The starting design is a 74-residue helical minibinder against a DUF4352 domain-containing protein from Pseudonocardiaceae. Its structures and all the binding effects below are computed predictions, plausible but unmeasured.

Target: MRMRTAVAIVAASGVVLAGCGMPKVNTGTVSPASAGESSASAGEQTPTPTWGQRYTWKSGLAIEVAPPVACQPSSWASPQNVERAVKVKFTIVNGTGKPYEAAGLAFGNDVQFSGAKAEPVFDSEGACGGGGLDAATVLPDKTYTYEQAYAVGKEKGELQIALQPDFSSDKAVYVGQA

Starting binder: NPPPKEKRKLHRILYELLQIFYNRMEELNEEEAEELYRIIEELIEEMPDPKIKKIAYKKIEVLFKMYEEYKRNQ

Folding the sequences together gives this model.
């Protein structure tokens, strides 16, 4: 009987593909909404857009996210019993040279407040608005504006909004105080 | 006409189902995607506002087209 201590390191470890599918984040271009904004960043960092800045994807599609504005949900809002909400205005700027379907961007939002999901607020005819998204077709060189309200914590904190216009594009992740 | 609270709840549920489809699209197999599509379509048919129904049908059409393109490129 010739059994040998087999250290079974059979090594063909060409296995480099364990974690795929990580979405790219903020690989587009951030430009100031006003000339006074300084964007001098040190080193090679992914730009993080904030309120009032334009984010442009490689396709030429762009988005602007206005500073969140407080709104008080009515007693009929969904969800109910929201103590504090903010309403956010989004402006699509179509620099792609072809029509863009806003439906593709506007329901893909991933929104967090202070590290937790910010629930969308639906309050038609109320101060926070009905929410939801038009199915607008945005022609080349045109803009389209829509609004959505979110339930946030009672104390001011950080609001993070991720936007992706299609799966071939990176996520634009806006971060700012609300 | 449903009460205002029920209309807003229906809008929220529809929005959240569309969000789930979008956010989980890469994880859905074809059977799961078709089932979610049918559930969403049934909810759209119950929406009281014809204008919202039209918008919602276009949204789910765009979303399912994105799903099909994603799967084709696997």
């Amino acid at each position: 009987m010739r059994m040998r201590t087999a250290v079974a390191i059979v090594a063909a470890s060409g296995v480099v593909l364990a974690g795929c599918g990580m979405p790219k984040v903020n690989t587009g271009t951030v430009s100031p909404a006003s000339a006074g904004e300084s964007s001098a960043s040190a080193g090679e960092q992914t730009p993080t857009p904030t309120w009032g800045q334009r984010y442009t994807w490689k396709s030429g599609l762009a988005i602007e996210v206005a500073p969140p504005v407080a709104c008080q949900p009515s007693s009929w809002a969904s969800p109910q019993n929201v103590e504090r909400a903010v309403k956010v205005k989004f402006t699509i700027v179509n620099g792609t040279g072809k029509p863009y379907e806003a439906a593709g961007l506007a329901f893909g939002n991933d929104v967090q407040f202070s590290g937790a999901k910010a629930e969308p607020v639906f309050d038609s005819e109320g101060a926070c608005g009905g929410g939801g998204l038009d199915a607008a077709t945005v022609l080349p060189d045109k803009t389209y504006t829509y609004e959505q309200a979110y339930a946030v914590g009672k104390e001011k904190g950080e609001l993070q909004i991720a936007l992706q216009p299609d799966f071939s594009s990176d996520k634009a992740v806006y971060v700012g105080q609300a | 006409n449903p009460p205002p609270k029920e209309k807003r709840k229906l809008h929220r549920i529809l929005y959240e189902l569309l969000q789930i489809f979008y956010n989980r699209m890469e994880e859905l197999n074809e059977e799961e995607a078709e089932e979610l599509y049918r559930i969403i379509e049934e909810l759209i048919e119950e929406m009281p506002d014809p204008k919202i129904k039209k918008i919602a049908y276009k949204k789910i059409e765009v979303l399912f087209k994105m799903y099909e393109e994603y799967k084709r490129n696997q």

Binder helix 1 runs along a surface made mostly of loops. Arg8 and Arg12 form salt bridges with target Asp123 and Glu119, Tyr15 lies against target Pro120 and Phe122, and Tyr22 reaches target Phe107 and Phe167. Helix 3 covers target Ala103, Leu133 and Ala135. Throughout, residues numbered above 74 are the target's, and the rest are the binder's.

Each variant is built on and compared with the reference, the best design so far.

## Variant 1: K5E and L18E

One would expect this variant to bind about as tightly as the reference. Position 5 gives up target Trp76 and Gln80, while Glu18 still rests on Phe107. The binder shifts and gains hydrogen bonds to the target backbone, which may compensate. Neither swap is kept.

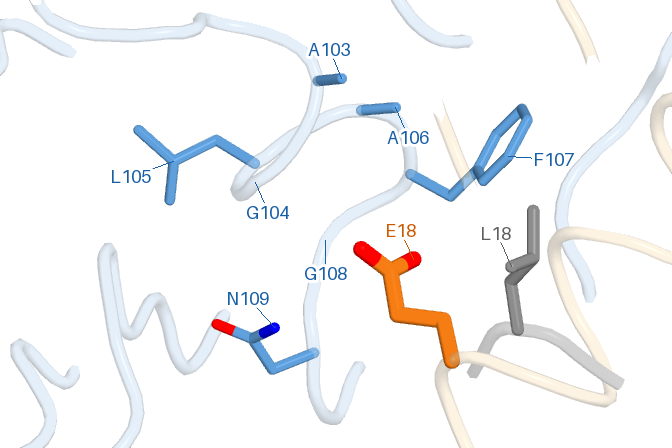
L18E near target Phe107, with the old binder overlaid on the new pose; close-ups show old side chains in gray, new ones in orange and target residues in blue. Dashes in these pictures mark polar contacts in a single prediction; the discussion ignores those that don't recur across predictions.

## Variant 2: R12D

R12D looks like a worse binder in the prediction, and is dropped. Arg12 lies against target Ser78 and Phe122 and pairs with Glu119. The variant has no reliable placement, but a short acid would plausibly lose that packing and repel Glu119.

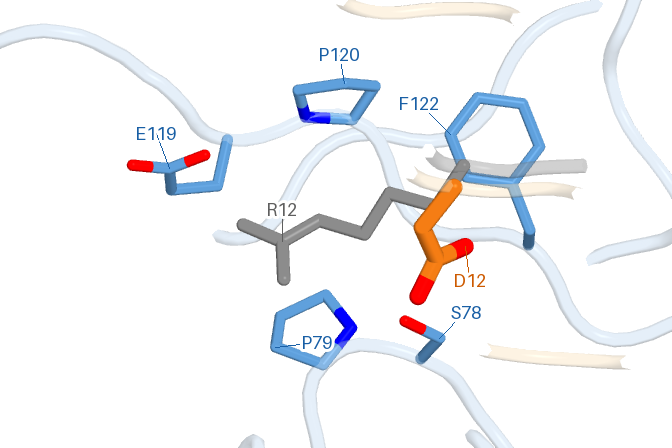
R12D near target Glu119 and Phe122, with the variant overlaid on the earlier pose.

## Variant 3: H11Y

The predicted effect of H11Y is neutral. His11 only grazes target Ser124, and tyrosine finds no lasting partner, so the larger ring seems to add nothing. The reference stands.

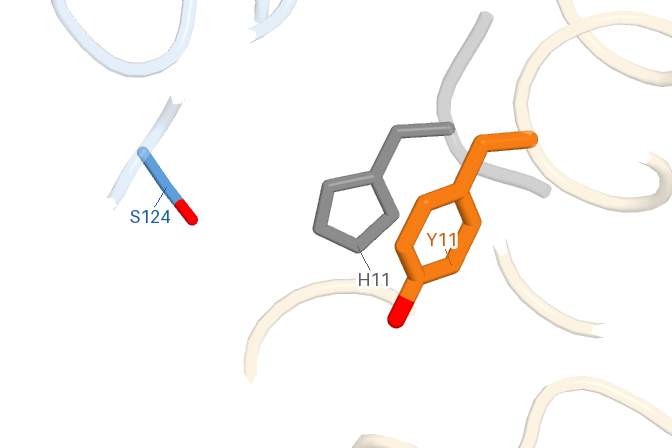
H11Y beside target Ser124.

## Variant 4: Y15T and Q19S

These swaps render the modelled binder less sticky, and are discarded. Tyr15 covers target Pro120 and Phe122, and Gln19 touches Phe107. Smaller side chains probably leave this nonpolar patch exposed, though the variant's pose is uncertain and the swaps cannot be separated.

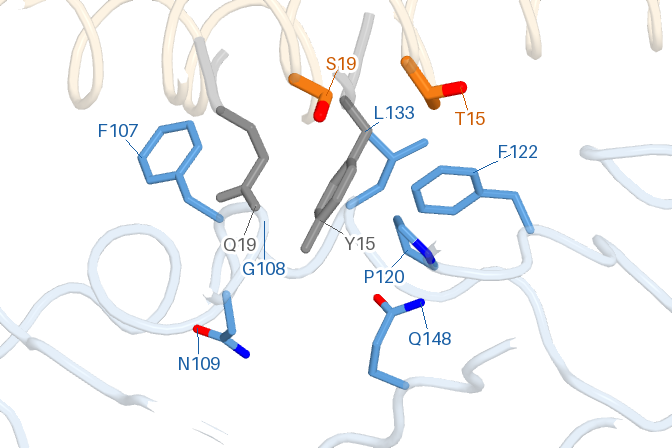
Y15T and Q19S among target Phe107, Pro120 and Phe122.

## Variant 5: Y15K

What Y15K does, basically, is reduce predicted binding, so Tyr15 stays. No dependable pose emerges, but this swap comes alone. It suggests that target Pro120 and Phe122 prefer a broad ring to a flexible, charged chain.

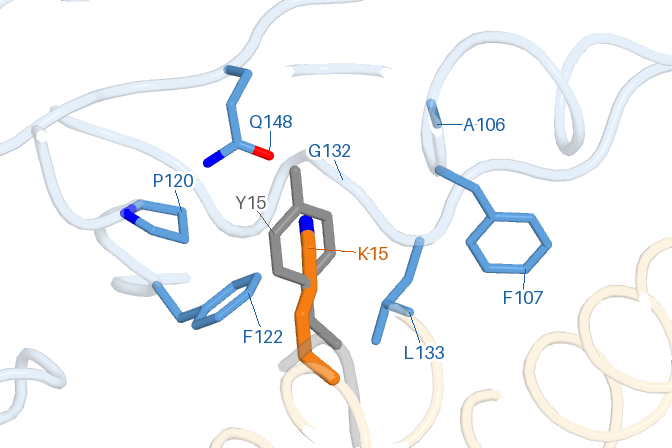
Y15K near target Pro120 and Phe122.

## Variant 6: R8K, K9E and R12E

Introduced into the reference, these swaps produce a predicted loss in binding, and none is kept. Both arginines have salt bridges and packing at stake, whereas Lys9 merely brushes target Ser78. The new pose is unresolved. An acid at 12 is again a suspect, but the other swaps may contribute.

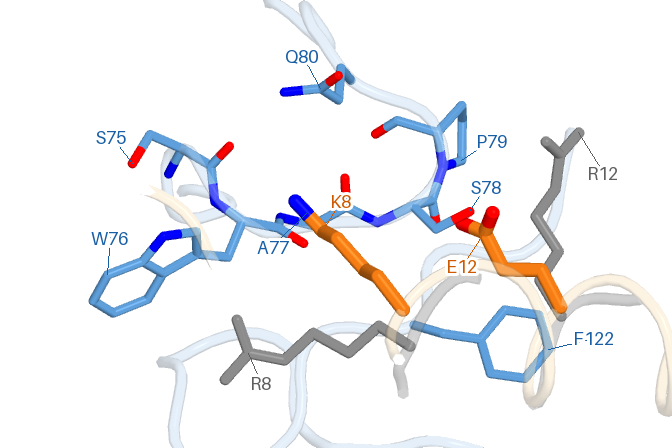
R8K and R12E near target Trp76, Ser78 and Phe122, with the variant overlaid on the earlier pose.

## Variant 7: Q19N

One would expect Q19N to bind more tightly, and it becomes the reference. Gln19 packs against target Phe107, while the shorter asparagine only skims Phe107 and Gly108. As the binder shifts, Met66 reaches Phe107 and Arg12 bonds to the Ser78 backbone, but Arg8 loses its Asp123 salt bridge. Asn19's own contacts do not explain the gain.

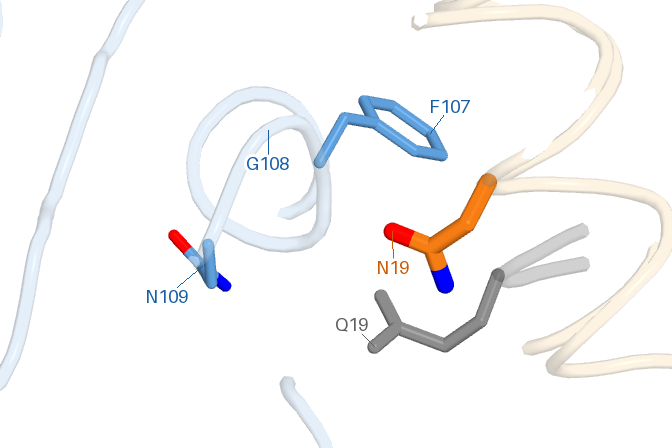
Q19N beside target Phe107, Gly108 and Asn109.

## Variant 8: E16R and K51Q

This variant looks like a far worse binder in the model, and is set aside. Glu16 sits near the like charge of target Glu119, yet Arg16 finds no steady partner. Position 51 has none before or after. The pose moves, and Tyr22 loses Phe167 and a hydrogen bond to Gln164. That may explain the drop, though which swap causes it is unclear.

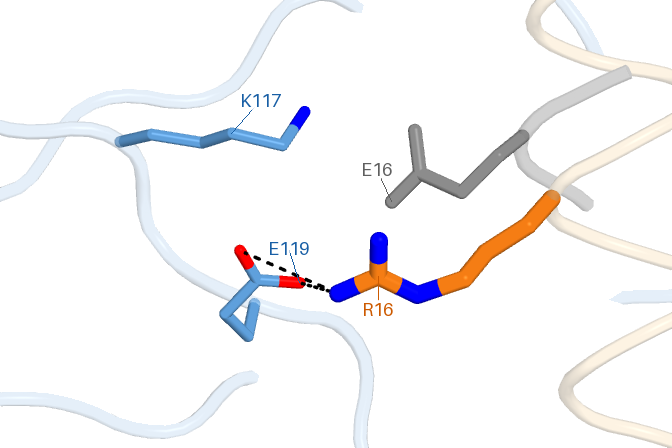
E16R near target Lys117 and Glu119.

## Variant 9: R8N

The predicted effect of R8N is a large improvement, making it the new reference. Arg8, by now without its salt bridge, leans on target Trp76, Ser78 and Gln80. Asn8 instead hydrogen-bonds to the backbone of Trp76, Phe122 and Ser124, and fits against Asp123. A short amide both donates and accepts hydrogen bonds, which probably suits the exposed backbone of these loops.

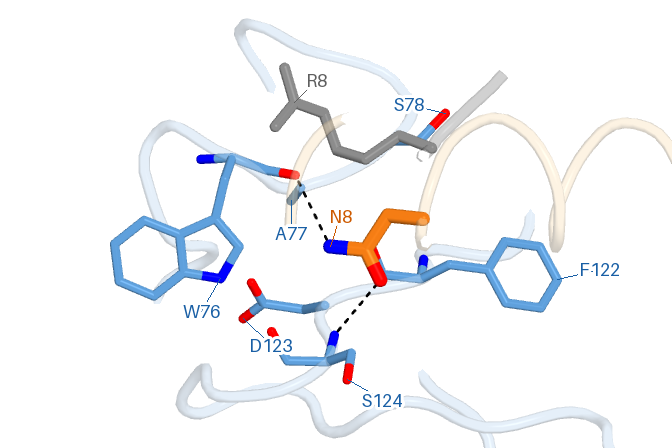
R8N among target Trp76, Phe122, Asp123 and Ser124, with the old binder overlaid on the new pose.

## Variant 10: K58N

K58N renders the binder less sticky in the prediction, so Lys58 stays. Both side chains touch target Ala135, but only lysine forms a salt bridge with Glu101. Losing that charge pair is the likely cost.

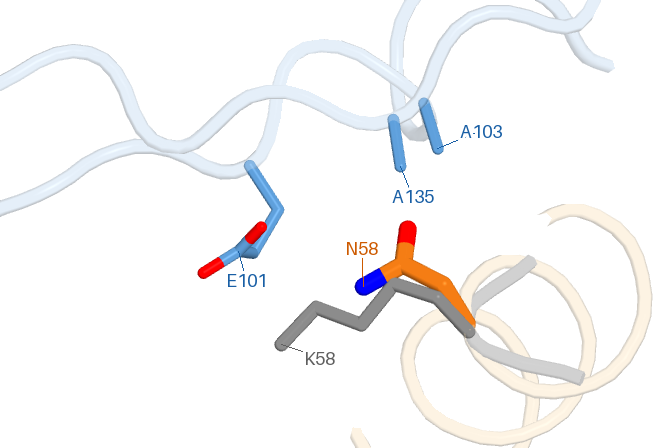
K58N near target Glu101 and Ala135.

## Variant 11: E16N

What E16N does, basically, is leave predicted binding as it was. It removes the like charge near target Glu119 without making a stable contact, so that repulsion appears to cost little overall. Glu16 remains.

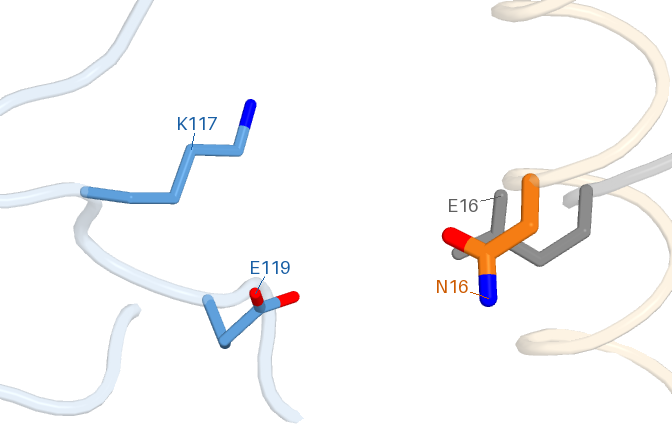
E16N near target Lys117 and Glu119.

## Variant 12: I55N, Y57R and K59I

Introduced together, these swaps produce a predicted gain, and all are carried forward. Ile55 packs against target Leu133, whereas Asn55 bonds to its backbone and touches Ala135. Ile59 gives up lysine's hydrogen bond to the Gly132 backbone, keeps Phe107 and Leu133, and adds Ala103, Asp134 and Ala135. Position 57 stays off the interface. A branched hydrocarbon plausibly suits this largely nonpolar patch, but no swap can claim the credit alone.

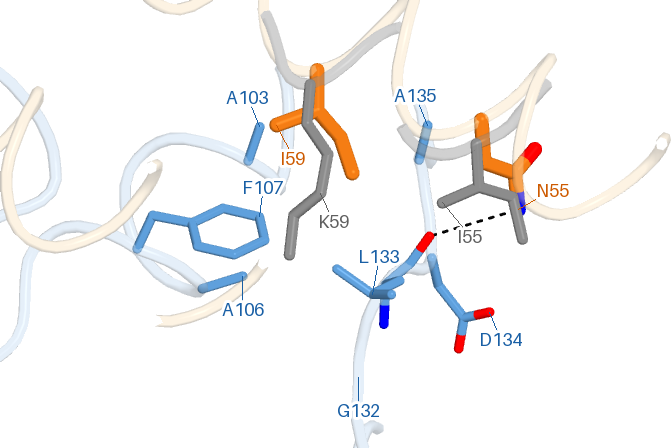
K59I and I55N against target Phe107, Leu133 and Ala135.

## Variant 13: V62I

One would expect V62I to bind about as well as the reference. Isoleucine touches the same target Glu101 and Ala103 as valine. Asn55 loses its backbone bond and Lys58 its salt bridge, without an evident net penalty. Val62 is retained.

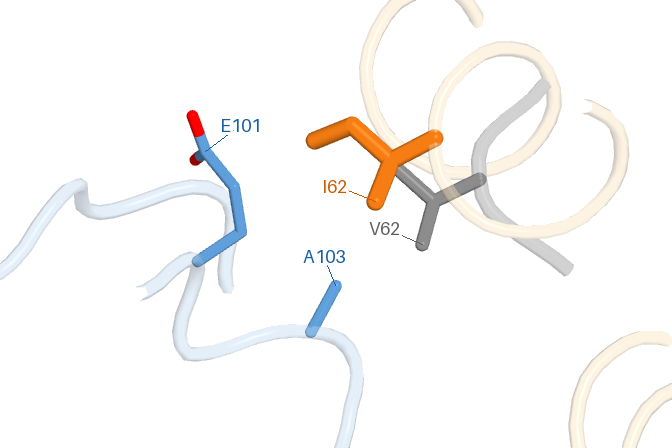
V62I beside target Glu101 and Ala103.

## Variant 14: P4V and H11L

This variant looks like a better binder in the model, and becomes the reference. Position 4 moves from target Trp76 to Ser124. His11 now touches Phe122 and Leu133, and leucine extends that contact to Gly131 and Gly132. Glycines let a nonpolar side chain come close, which may help, though P4V could also contribute.

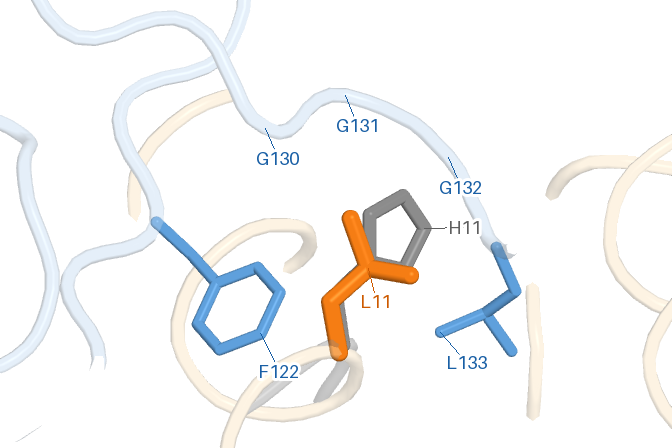
H11L among target Phe122, Gly131, Gly132 and Leu133.

## Variant 15: N8H, N19Y and N55L

The predicted effect of these swaps is a reduction in binding, so the asparagines stay. His8 keeps some hydrogen bonds but loses the one to target Phe122's backbone. Asn19 by now bonds to the Phe107 and Asn109 backbone, and Tyr19 keeps only the latter bond. Leu55 cannot make asparagine's bond to Leu133 and hardly reaches it. Lost backbone bonding is a plausible shared cause.

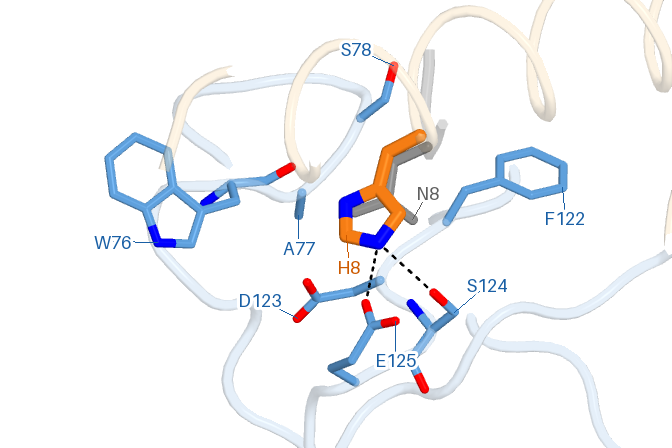
N8H among target Trp76, Phe122 and Ser124.

## Variant 16: R12Y

R12Y renders the modelled binder no more or less sticky, and Arg12 stays. Tyrosine preserves the packing on target Ser78, Pro79 and Phe122, adds Pro120, and replaces the Glu119 salt bridge with a hydrogen bond. Reach and a hydrogen-bond donor apparently suffice here without a positive charge.

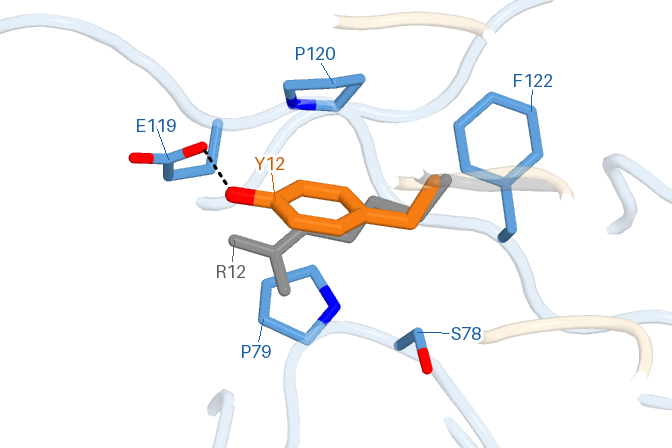
R12Y near target Pro79, Glu119 and Phe122.

## Variant 17: K5M

What K5M does, basically, is leave computed binding unchanged, and it is not kept. Methionine still lies against target Trp76 but lets go of Gln80. As with K5E, this position seems tolerant.

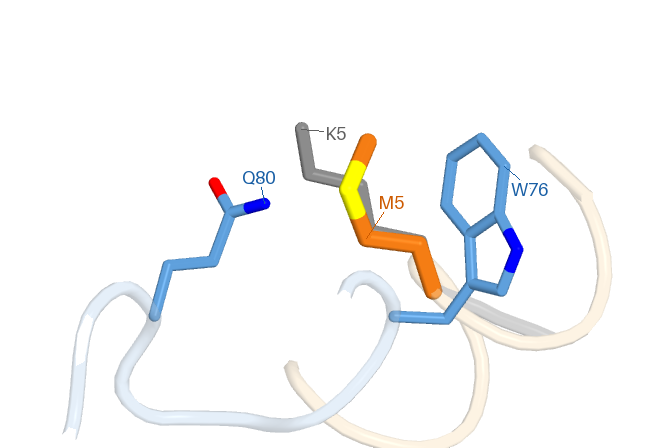
K5M near target Trp76 and Gln80, with the old binder overlaid on the new pose.

## The resulting design

The best design is variant 14, carrying P4V, R8N, H11L, Q19N, I55N, Y57R and K59I. It is predicted to bind far better than the start, with a confidently modelled interface.

Final binder: NPPVKEKNKLLRILYELLNIFYNRMEELNEEEAEELYRIIEELIEEMPDPKIKKNARKIIEVLFKMYEEYKRNQ

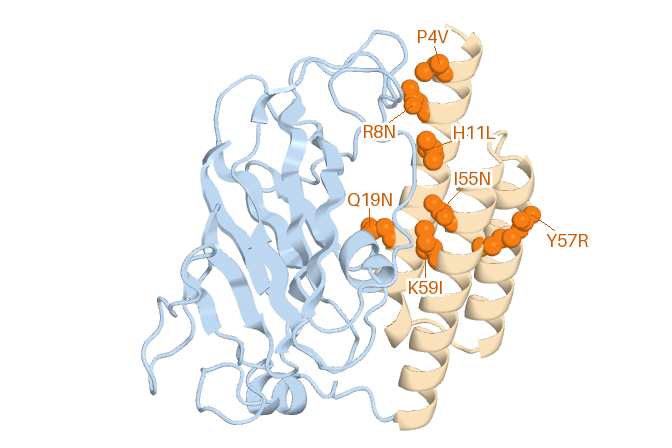
The whole final complex, with the target pale blue, the binder pale orange and side chains that differ from the start as orange spheres.

## What this target wants

The predictions favor short amides facing exposed target backbone. Asn8 is the clearest case, and Asn19 also helps in a single swap. Asn55 fits the pattern, though it is never tested alone.

They also favor nonpolar cover for target Phe107, Phe122 and Leu133, supplied by the Tyr15 ring, Leu11 and Ile59, with the last two supported only in combined swaps. Tyr22, never varied, spans Phe107 and Phe167. Position 58 does best with lysine opposite Glu101, and position 12 with a long donor, arginine or tyrosine, toward Glu119.

The predictions argue against acids at 12, small or charged replacements for Tyr15, replacing the asparagines at 8, 19 and 55 together with bulkier residues, and combining E16R with K51Q. The swaps tried at 5 and 62 offer no predicted gain.